# Engineering an antibody Fv against a DUF465 domain-containing protein

The target is a DUF465 domain-containing protein from Acidobacteriota, possibly one domain of it: MLPAHTEASFRHEQLTRLQMEHAQYSERLDHLVMNPHHSPADQWEEIRLKKLKLKLKDAMEHLRTD

The starting antibody Fv is: VH: QVQLVQSGAEVKKPGASVKVSCKASGYTFTSRLINWVRQAPGQGLEWIGWIDPLDGETKYNEKFKGRVTMTRDTSISTAYMELSRLRSDDTAVYYCATTGVDSLFTLAYWGQGTLVTVSS VL: DIQMTQSPSSLSASVGDRVTITCKASQNINSYLAWFQQKPGKAPKALIYSASNLLSGVPSRFSGSGSGTDFTLTISSLQPEDFATYYCQQTYSLYGTFGQGTKLEIK

Co-folded model of the target and the binder:
Amino acid sequence: MLPAHTEASFRHEQLTRLQMEHAQYSERLDHLVMNPHHSPADQWEEIRLKKLKLKLKDAMEHLRTD
Amino acid sequence: QVQLVQSGAEVKKPGASVKVSCKASGYTFTSRLINWVRQAPGQGLEWIGWIDPLDGETKYNEKFKGRVTMTRDTSISTAYMELSRLRSDDTAVYYCATTGVDSLFTLAYWGQGTLVTVSS
Amino acid sequence: DIQMTQSPSSLSASVGDRVTITCKASQNINSYLAWFQQKPGKAPKALIYSASNLLSGVPSRFSGSGSGTDFTLTISSLQPEDFATYYCQQTYSLYGTFGQGTKLEIK
């Protein structure tokens, strides 16, 4: 019960956290893209958020296949 | 809850270097910038720069370029700021700070500060 | 380089007063401005981001306004715990320039 169920529960918890984080970045990115007067900081952040989302997507895929 | 805990106070001689650490917890370390800000006694806040823990990219206030190096260790969620060739006017409290989810540049969370005293 | 100039550099006020502090940017920064409060011996506390948005837990007597180059922090009814130094910071560029600060003292 504990070892096998704990591992599956832990993986599900990790996946849920990554999904929430990805959604937060998506919301922030959507907000930035809709802003018609981007600052230099906003332009830099847009690129960074895309990198972060890609890293999260890769991490979630590894958890699903594992 | 987001927390930044800094290393302890330092006393240095002119010409030496100091390295201050900032351990982050309560969030994904690579998701937010770590800014460094100092405050000399009786003076205002002075932005030193930031490091992006994601890839190590840095931006420095031109005043400190050539003397400051910011690094991080993602395995222990810790950022570092090293200031070299210290002089007496580098005496200050050094803060690390990070952002909330709403803006990458609004410094919502601050460390407790690290006093660095440079005396001849 | 974006320079941030606060005024006044200091002021005295009484509990209950309405207080305004201004911050001027050397160029248009749209609404990318934050306000901070700092008490002696403590780290700064963020109050406002994007010129007018209060951070969670900040009392509603604090408000921010402005865009472009001229910004104002207002405390509608000063409380004893509001005596502190206030800083603005531009968040428009990749370089986070602070204003020089405004010290608010009890009269």
């Amino acid at each position: 019960m504990l070892p096998a169920h704990t591992e599956a529960s832990f993986r599900h918890e990790q996946l849920t956290r990554l999904q929430m984080e990805h959604a937060q970045y998506s919301e922030r990115l959507d907000h930035l893209v809709m802003n018609p007067h981007h600052s230099p900081a906003d332009q830099w952040e847009e690129i960074r958020l895309k990198k972060l989302k890609l890293k999260l997507k890769d991490a979630m895929e590894h958890l699903r296949t594992d | 809850q987001v927390q930044l805990v800094q290393s302890g106070a330092e006393v240095k001689k002119p010409g030496a270097s100091v390295k201050v650490s900032c351990k982050a917890s309560g969030y994904t370390f690579t998701s937010r910038l770590i800014n460094w800000v100092r405050q000399a006694p009786g003076q205002g806040l002075e932005w030193i720069g930031w490091i992006d823990p994601l890839d190590g990219e840095t931006k420095y206030n031109e005043k400190f370029k050539g003397r400051v190096t910011m690094t991080r260790d993602t395995s222990i969620s810790t950022a570092y700021m090293e200031l070299s060739r210290l002089r007496s006017d580098d005496t200050a409290v050094y803060y690390c700070a990070t952002t909330g989810v709403d803006s990458l540049f609004t410094l919502a969370y601050w460390g407790q500060g690290t006093l660095v005293t440079v005396s001849s | 380089d974006i320079q941030m100039t606060q005024s006044p550099s200091s002021l005295s006020a009484s509990v209950g007063d309405r207080v305004t502090i201004t911050c001027k940017a050397s160029q248009n920064i749209n609404s990318y401005l934050a306000w901070f409060q700092q008490k002696p011996g403590k780290a700064p506390k963020a109050l406002i981001y994007s010129a007018s948005n209060l951070l969670s837990g900040v009392p509603s007597r604090f408000s921010g306004s402005g865009s472009g180059t001229d910004f104002t922090l207002t405390i509608s009814s000063l409380q004893p715990e509001d005596f502190a130094t206030y800083y603005c910071q531009q968040t428009y560029s990749l370089y986070g320039t602070f204003g020089q600060g405004t010290k608010l003292e009890i009269k």

The site is largely helical. Heavy-chain loops surround target Trp44 and Arg48, with heavy-chain Asp52 and Asp55 forming salt bridges to target Arg48 and Lys51. The light chain meets the stretch from target Asn35 to Trp44. Numbering runs sequentially along each chain. All structures and binding outcomes here are model predictions, and experiments might disagree.

## 1. Light-chain Tyr32Asp

Given light-chain Tyr32Asp, the mutant is expected to fall far short of the starting design in binding. The tyrosine lies against target Ser39 and Asp42 and hydrogen-bonds to Asn35 and Asp42. The mutant cannot be placed reliably, so its contacts are unknown, but losing the ring and bringing a negative charge toward target Asp42 are plausible costs.

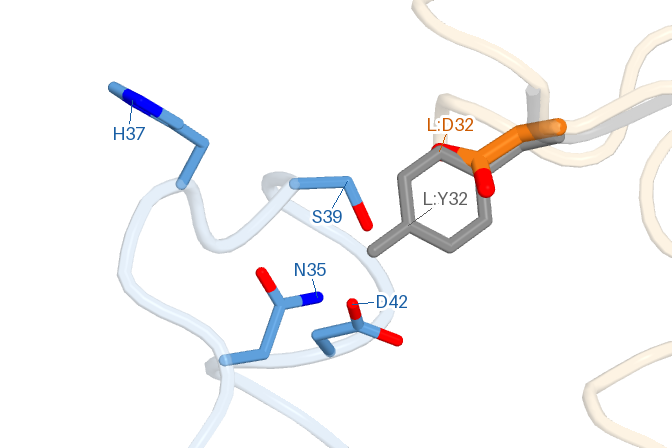
Light-chain Tyr32Asp, laid onto the earlier pose, with the old side chain gray, the new one orange, and target Asn35, His37, Ser39 and Asp42 blue. Each close-up shows one of several predicted models, with close polar atoms joined by dashes; some don't hold up in repeat predictions, and the text doesn't count them.

## 2. Heavy-chain Thr30Phe

The heavy-chain Thr30Phe mutant's predicted binding far outperforms the starting design's. Threonine offers only a backbone hydrogen bond to target Arg48. Phenylalanine keeps it and lays its ring against target Leu52, Lys55 and Leu56, probably burying a nonpolar patch formed by the leucines and the lysine's hydrocarbon stem. Nearby, heavy-chain Thr28 and Ser31 gain hydrogen bonds to target Glu21 and Tyr25, respectively. This mutant becomes the running best.

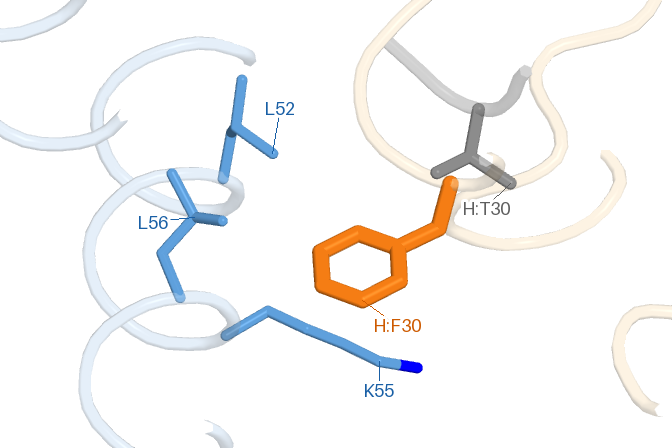
Heavy-chain Thr30Phe with target Leu52, Lys55 and Leu56.

## 3. Heavy-chain Phe30Thr, Gly100Asp and Asp102Leu

The model suggests that heavy-chain Phe30Thr, Gly100Asp and Asp102Leu leave affinity far lower than before. The ring's contacts disappear, along with the neighboring hydrogen bonds to target Glu21 and Tyr25. Position 100 has no lasting contact in either form, and Leu102 makes a backbone hydrogen bond to target Arg28. Given mutant 2, the reversion at position 30 is the likeliest cause.

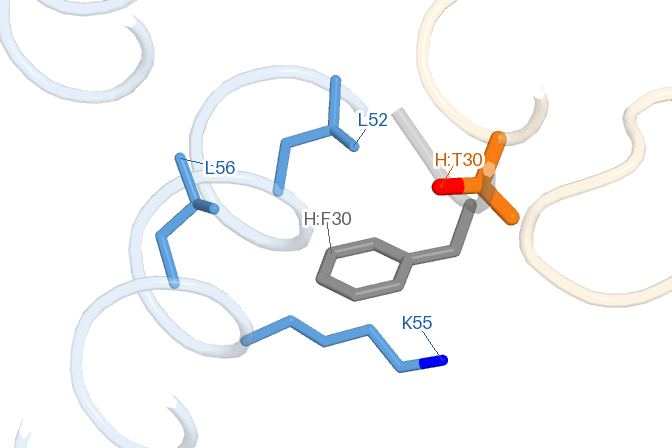
Heavy-chain Phe30Thr with target Leu52, Lys55 and Leu56.

## 4. Heavy-chain Phe30Tyr and Val101Ile, light-chain Thr91Gln

Given heavy-chain Phe30Tyr and Val101Ile with light-chain Thr91Gln, the mutant is expected to roughly equal the running best in binding. Tyrosine covers the same patch as phenylalanine, and isoleucine rests on target Gln24 and Tyr25 as valine does. Light-chain position 91 only grazes target Ala41 either way. Mutant 2 remains the running best.

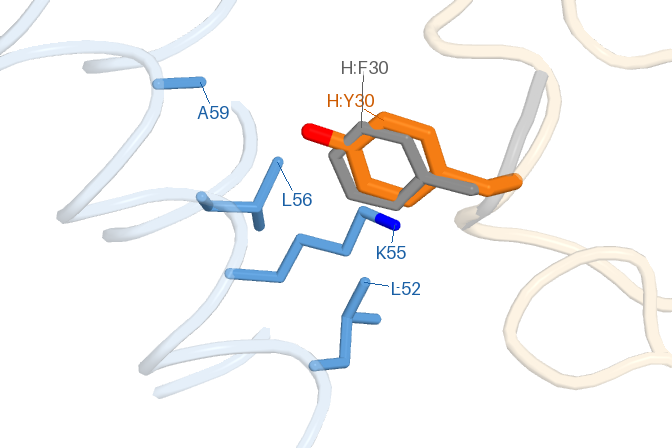
Heavy-chain Phe30Tyr with target Leu52, Lys55, Leu56 and Ala59.

## 5. Heavy-chain Arg32Asp, Leu104Asp and Phe105Arg

With heavy-chain Arg32Asp, Leu104Asp and Phe105Arg, predicted binding greatly underperforms the running best. The antibody adopts a different pose. Position 104 loses its contact with target Glu45, which an aspartate might repel. Arg105 still meets target Trp44 but no longer Ala41, and position 32 stays marginal. With every mutation altering charge, the cause cannot be isolated.

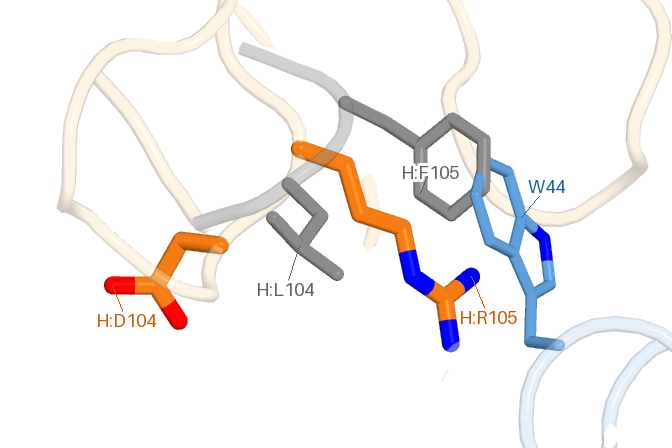
Heavy-chain Phe105Arg and Leu104Asp with target Trp44, the old binder laid onto the new pose.

## 6. Heavy-chain Gly26Glu, Arg32Val and Leu33Ile

The model suggests that heavy-chain Gly26Glu, Arg32Val and Leu33Ile lower affinity sharply. Ile33 retains leucine's contact with target Trp44, while positions 26 and 32 lose only faint contacts. Yet the pose shifts, parting heavy-chain Thr28 from target Glu21 and heavy-chain Phe30 from target Leu52. The mutations may disturb the shape of this loop, CDR-H1.

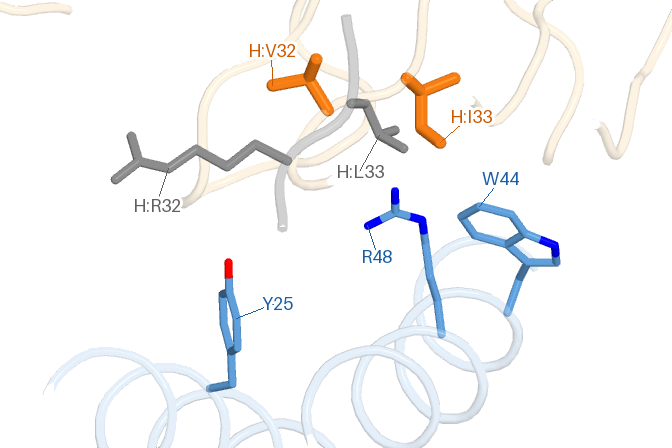
Heavy-chain Leu33Ile and Arg32Val with target Tyr25, Trp44 and Arg48.

## 7. Heavy-chain Trp50Phe, Leu104Val and Phe105Glu

Given heavy-chain Trp50Phe, Leu104Val and Phe105Glu, the mutant is expected to bind about as well as the running best. Phe50 still meets target Trp44, and Val104 touches target Arg28 as well as Glu45. Glu105 gives up the ring's contacts with target Ala41 and Trp44, gaining a salt bridge to Arg28 but sitting near the like-charged Asp42. Gains and costs may cancel, and the mutations are not kept.

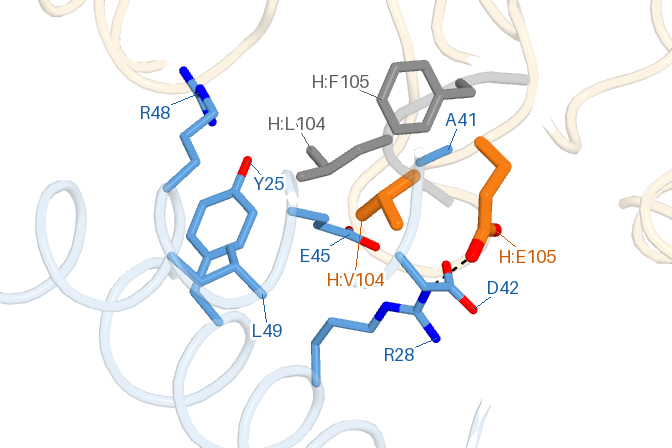
Heavy-chain Leu104Val and Phe105Glu with target residues including Arg28, Ala41, Asp42 and Glu45.

## 8. Heavy-chain Thr28Ile, Ser31Asn and Leu54Ser

With heavy-chain Thr28Ile, Ser31Asn and Leu54Ser, modelled binding falls far below the running best. Thr28 and Ser31 had hydrogen-bonded to target Glu21 and Tyr25, while Leu54 lay among target Arg48, Lys51, Leu52 and Lys55. The antibody now sits differently, and the replacements only brush the target. Removing polar and nonpolar anchors together probably undermines the original pose.

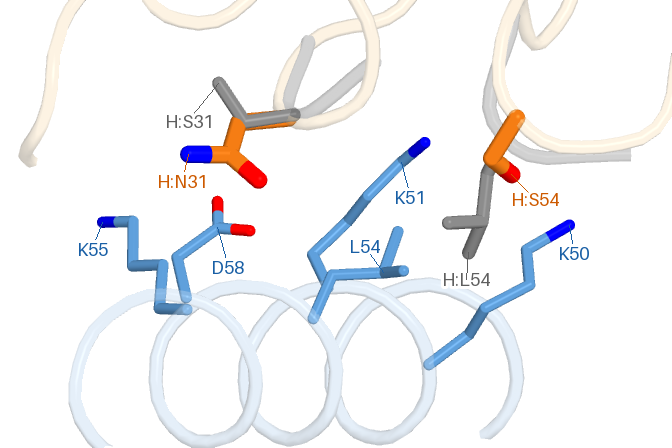
Heavy-chain Ser31Asn and Leu54Ser with target Lys50, Lys51, Leu54, Lys55 and Asp58, the old binder laid onto the new pose.

## 9. Heavy-chain Leu33Ile

The model suggests that heavy-chain Leu33Ile leaves affinity about where it was. Both isomers present a nonpolar surface to target Trp44, and the mutation is not kept. Its neutrality points to Gly26Glu, Arg32Val or the combination as the trouble in mutant 6.

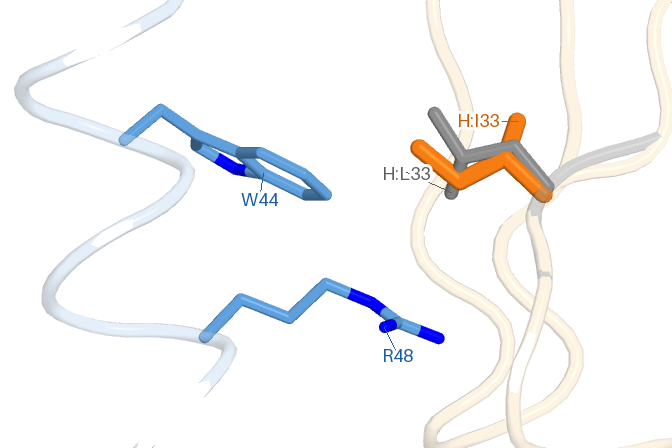
Heavy-chain Leu33Ile with target Trp44 and Arg48.

## 10. Heavy-chain Leu33Arg, Glu57Lys and Leu104Arg

Given heavy-chain Leu33Arg, Glu57Lys and Leu104Arg, the mutant is expected to fall far short of the running best in binding. Arg33 trades contact with target Trp44 for a salt bridge to Glu45, but lies close to target Arg28 and Arg48. Lys57 loses the hydrogen bond to target Trp44, and Arg104 leaves target Glu45. The pose shifts and CDR-H1 loses hydrogen bonds, plausibly because the added positive charge repels the target's arginines.

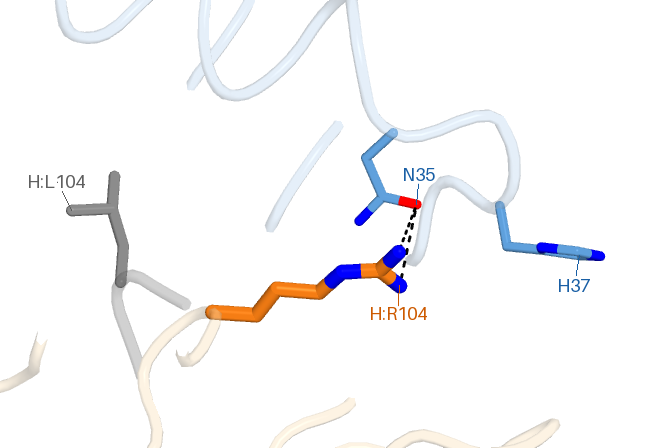
Heavy-chain Leu104Arg with target Asn35 and His37, the old binder laid onto the new pose.

## 11. Heavy-chain Thr28Ile, Ser31Asp and Leu104Thr

With heavy-chain Thr28Ile, Ser31Asp and Leu104Thr, predicted binding underperforms the running best. Ile28 touches target Glu21 without threonine's hydrogen bonds. Asp31 keeps serine's hydrogen bonds but brings a like charge near that glutamate, and heavy-chain Val101 loses its contacts. Thr104 adds hydrogen bonds to target Arg28 and Glu45, so the cost more likely arises around target Glu21.

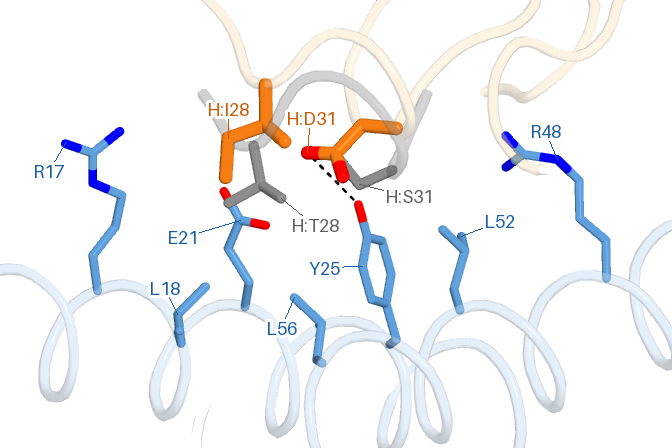
Heavy-chain Ser31Asp and Thr28Ile with target residues including Leu18, Glu21, Tyr25 and Arg48.

## 12. Heavy-chain Leu54Val

The model suggests that heavy-chain Leu54Val leaves affinity lower than before. Leucine nestles among target Arg48, Lys51, Leu52 and Lys55, whereas valine, one carbon shorter, scarcely reaches them. Nonpolar character alone seems insufficient here: the side chain also needs length.

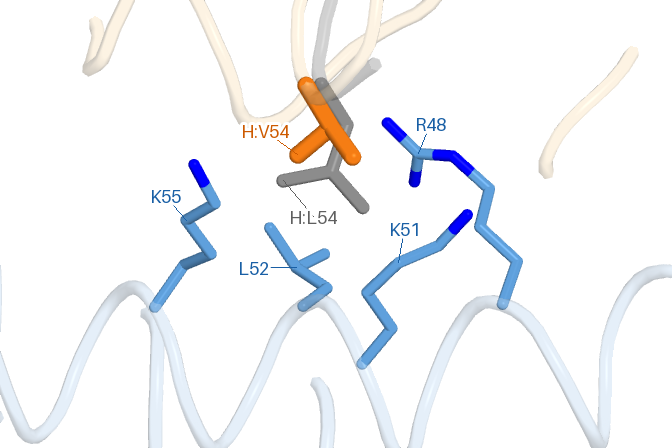
Heavy-chain Leu54Val with target Arg48, Lys51, Leu52 and Lys55.

## 13. Heavy-chain Trp50Phe, Leu104Thr and Phe105Gln

Given heavy-chain Trp50Phe, Leu104Thr and Phe105Gln, the mutant is expected to surpass the running best in binding. Thr104 preserves leucine's contact with target Glu45 and adds a hydrogen bond to it. Gln105 keeps target Ala41 but releases Trp44, which Phe50 still touches. As in mutant 7, heavy-chain Leu33 gains contact with target Arg48 and heavy-chain Glu57 loses its hydrogen bond to target Trp44.

Mutant 7 differs only at positions 104 and 105, suggesting that neutral polar groups suit this acidic surface better than its valine and glutamate. No single mutation can take the credit, and all three are carried forward in the new running best.

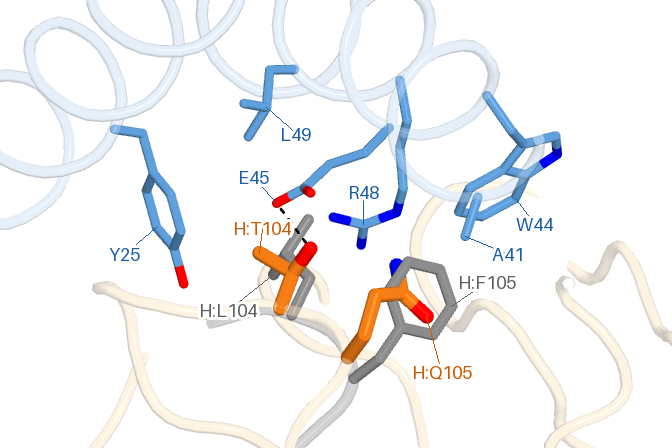
Heavy-chain Leu104Thr and Phe105Gln with target residues including Ala41, Trp44, Glu45 and Arg48.

## 14. Heavy-chain Ser31Asn

The heavy-chain Ser31Asn mutant's predicted binding underperforms the new running best. Asparagine keeps the backbone bond to target Arg48 and gains a hydrogen bond to Glu21, but loses serine's hydrogen bond to Tyr25 and contact with Leu52. The smaller serine apparently fits this space better.

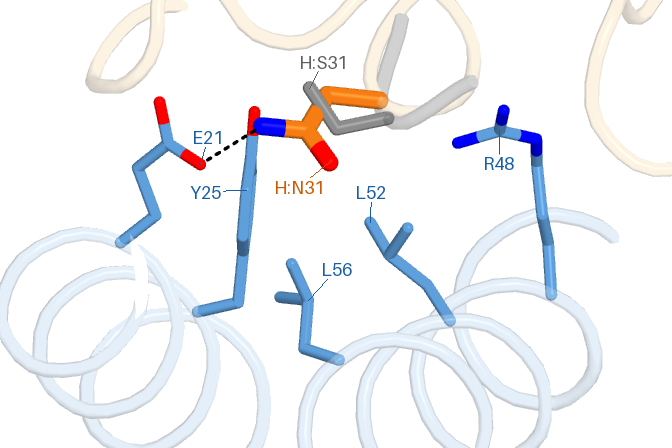
Heavy-chain Ser31Asn with target Glu21, Tyr25, Arg48, Leu52 and Leu56.

## 15. Heavy-chain Thr28Ile, light-chain Tyr32Asp and Tyr92Arg

The model suggests that heavy-chain Thr28Ile with light-chain Tyr32Asp and Tyr92Arg lowers affinity. Ile28 touches target Arg17, Leu18 and Glu21 but lacks the side-chain hydrogen bond to Glu21. Light-chain Asp32 loses target Asp42, while light-chain Arg92 loses target Pro40 and the backbone bond to Ser39. Each could contribute, and the result agrees with mutant 1.

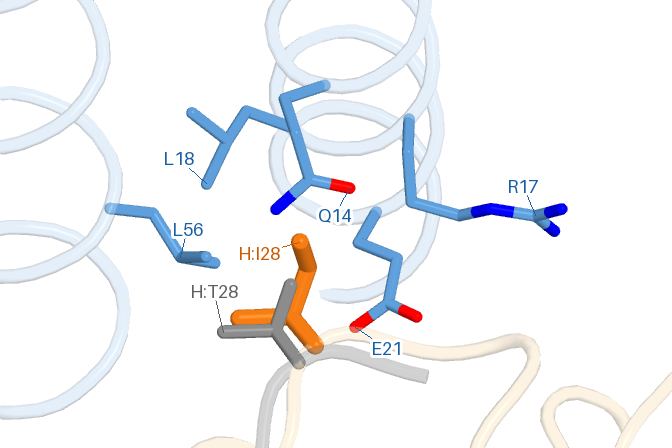
Heavy-chain Thr28Ile with target Gln14, Arg17, Leu18, Glu21 and Leu56.

## 16. Heavy-chain Val101Arg, light-chain Tyr32Phe and Ser93Gly

Given heavy-chain Val101Arg with light-chain Tyr32Phe and Ser93Gly, the mutant is expected to bind far more weakly than the running best. Arg101 gives up valine's close fit against target Gln24 and Tyr25. Light-chain Phe32 keeps the ring contacts but has no hydroxyl to bond with target Asp42. Position 93 stays peripheral, although glycine could loosen its loop. Their separate effects are unresolved.

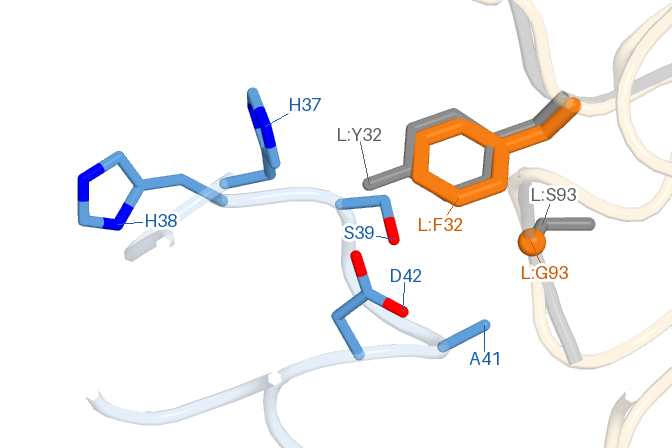
Light-chain Tyr32Phe and Ser93Gly with target His37, His38, Ser39, Ala41 and Asp42.

## 17. Heavy-chain Phe30Tyr

The heavy-chain Phe30Tyr mutant's predicted binding parallels the running best. Either ring covers target Leu52, Lys55 and Leu56, and the hydroxyl adds no hydrogen bond to the target. Heavy-chain Gln105 loses contact with target Ala41 at no evident cost. Phenylalanine is retained.

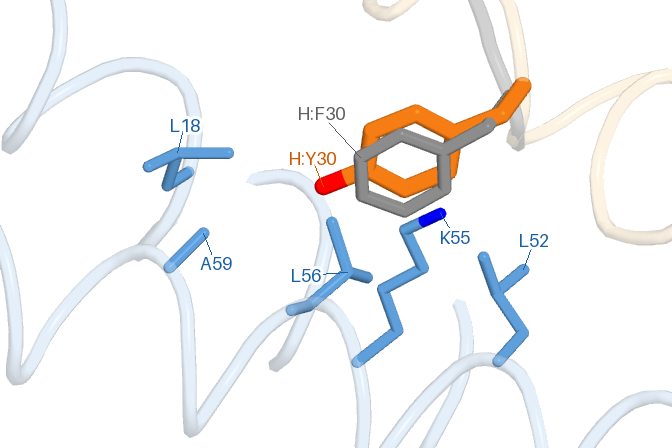
Heavy-chain Phe30Tyr with target Leu18, Leu52, Lys55, Leu56 and Ala59.

## What the target wants from a binder

The best design overall is mutant 13, carrying heavy-chain Thr30Phe, Trp50Phe, Leu104Thr and Phe105Gln. Its interface is confidently modelled, and its predicted binding far exceeds the starting design's.

Its sequence is: VH: QVQLVQSGAEVKKPGASVKVSCKASGYTFFSRLINWVRQAPGQGLEWIGFIDPLDGETKYNEKFKGRVTMTRDTSISTAYMELSRLRSDDTAVYYCATTGVDSTQTLAYWGQGTLVTVSS VL: DIQMTQSPSSLSASVGDRVTITCKASQNINSYLAWFQQKPGKAPKALIYSASNLLSGVPSRFSGSGSGTDFTLTISSLQPEDFATYYCQQTYSLYGTFGQGTKLEIK

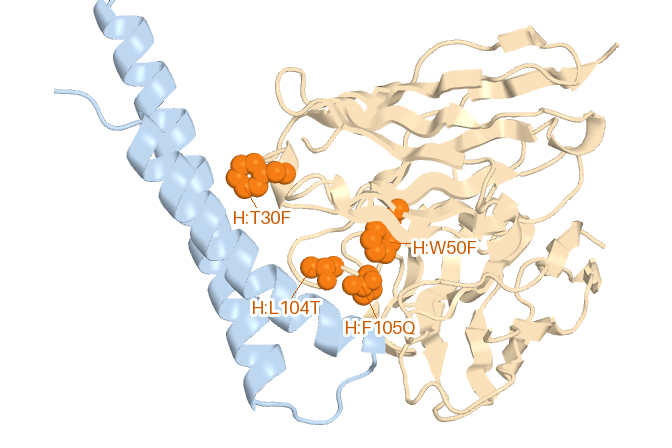
The final complex, with the target pale blue, the binder pale orange, and side chains that differ from the start as orange spheres.

The predictions favor covering the patch around target Leu52 and Lys55 with an aromatic ring at heavy-chain position 30 and leucine's reach at 54. They favor small hydroxyl side chains at heavy-chain 28 and 31, facing target Glu21 and Tyr25. Heavy-chain 33 accepts leucine or isoleucine against target Trp44, and 50 accepts tryptophan or phenylalanine.

With less certainty, since these mutations come in groups, they favor valine or isoleucine at heavy-chain 101 and neutral polar residues at 104 and 105, near target Glu45 and Ala41. Light-chain Tyr32 and Tyr92 appear worth keeping against target Ser39 to Asp42. The salt bridges from heavy-chain Asp52 and Asp55 persist, though no mutant tests them.

The predictions disfavor shortening the side chains at heavy-chain 30 and 54 or enlarging the one at 31. They also caution against aspartate near target Glu21, Asp42 or Glu45, and added positive charge near target Arg28 and Arg48.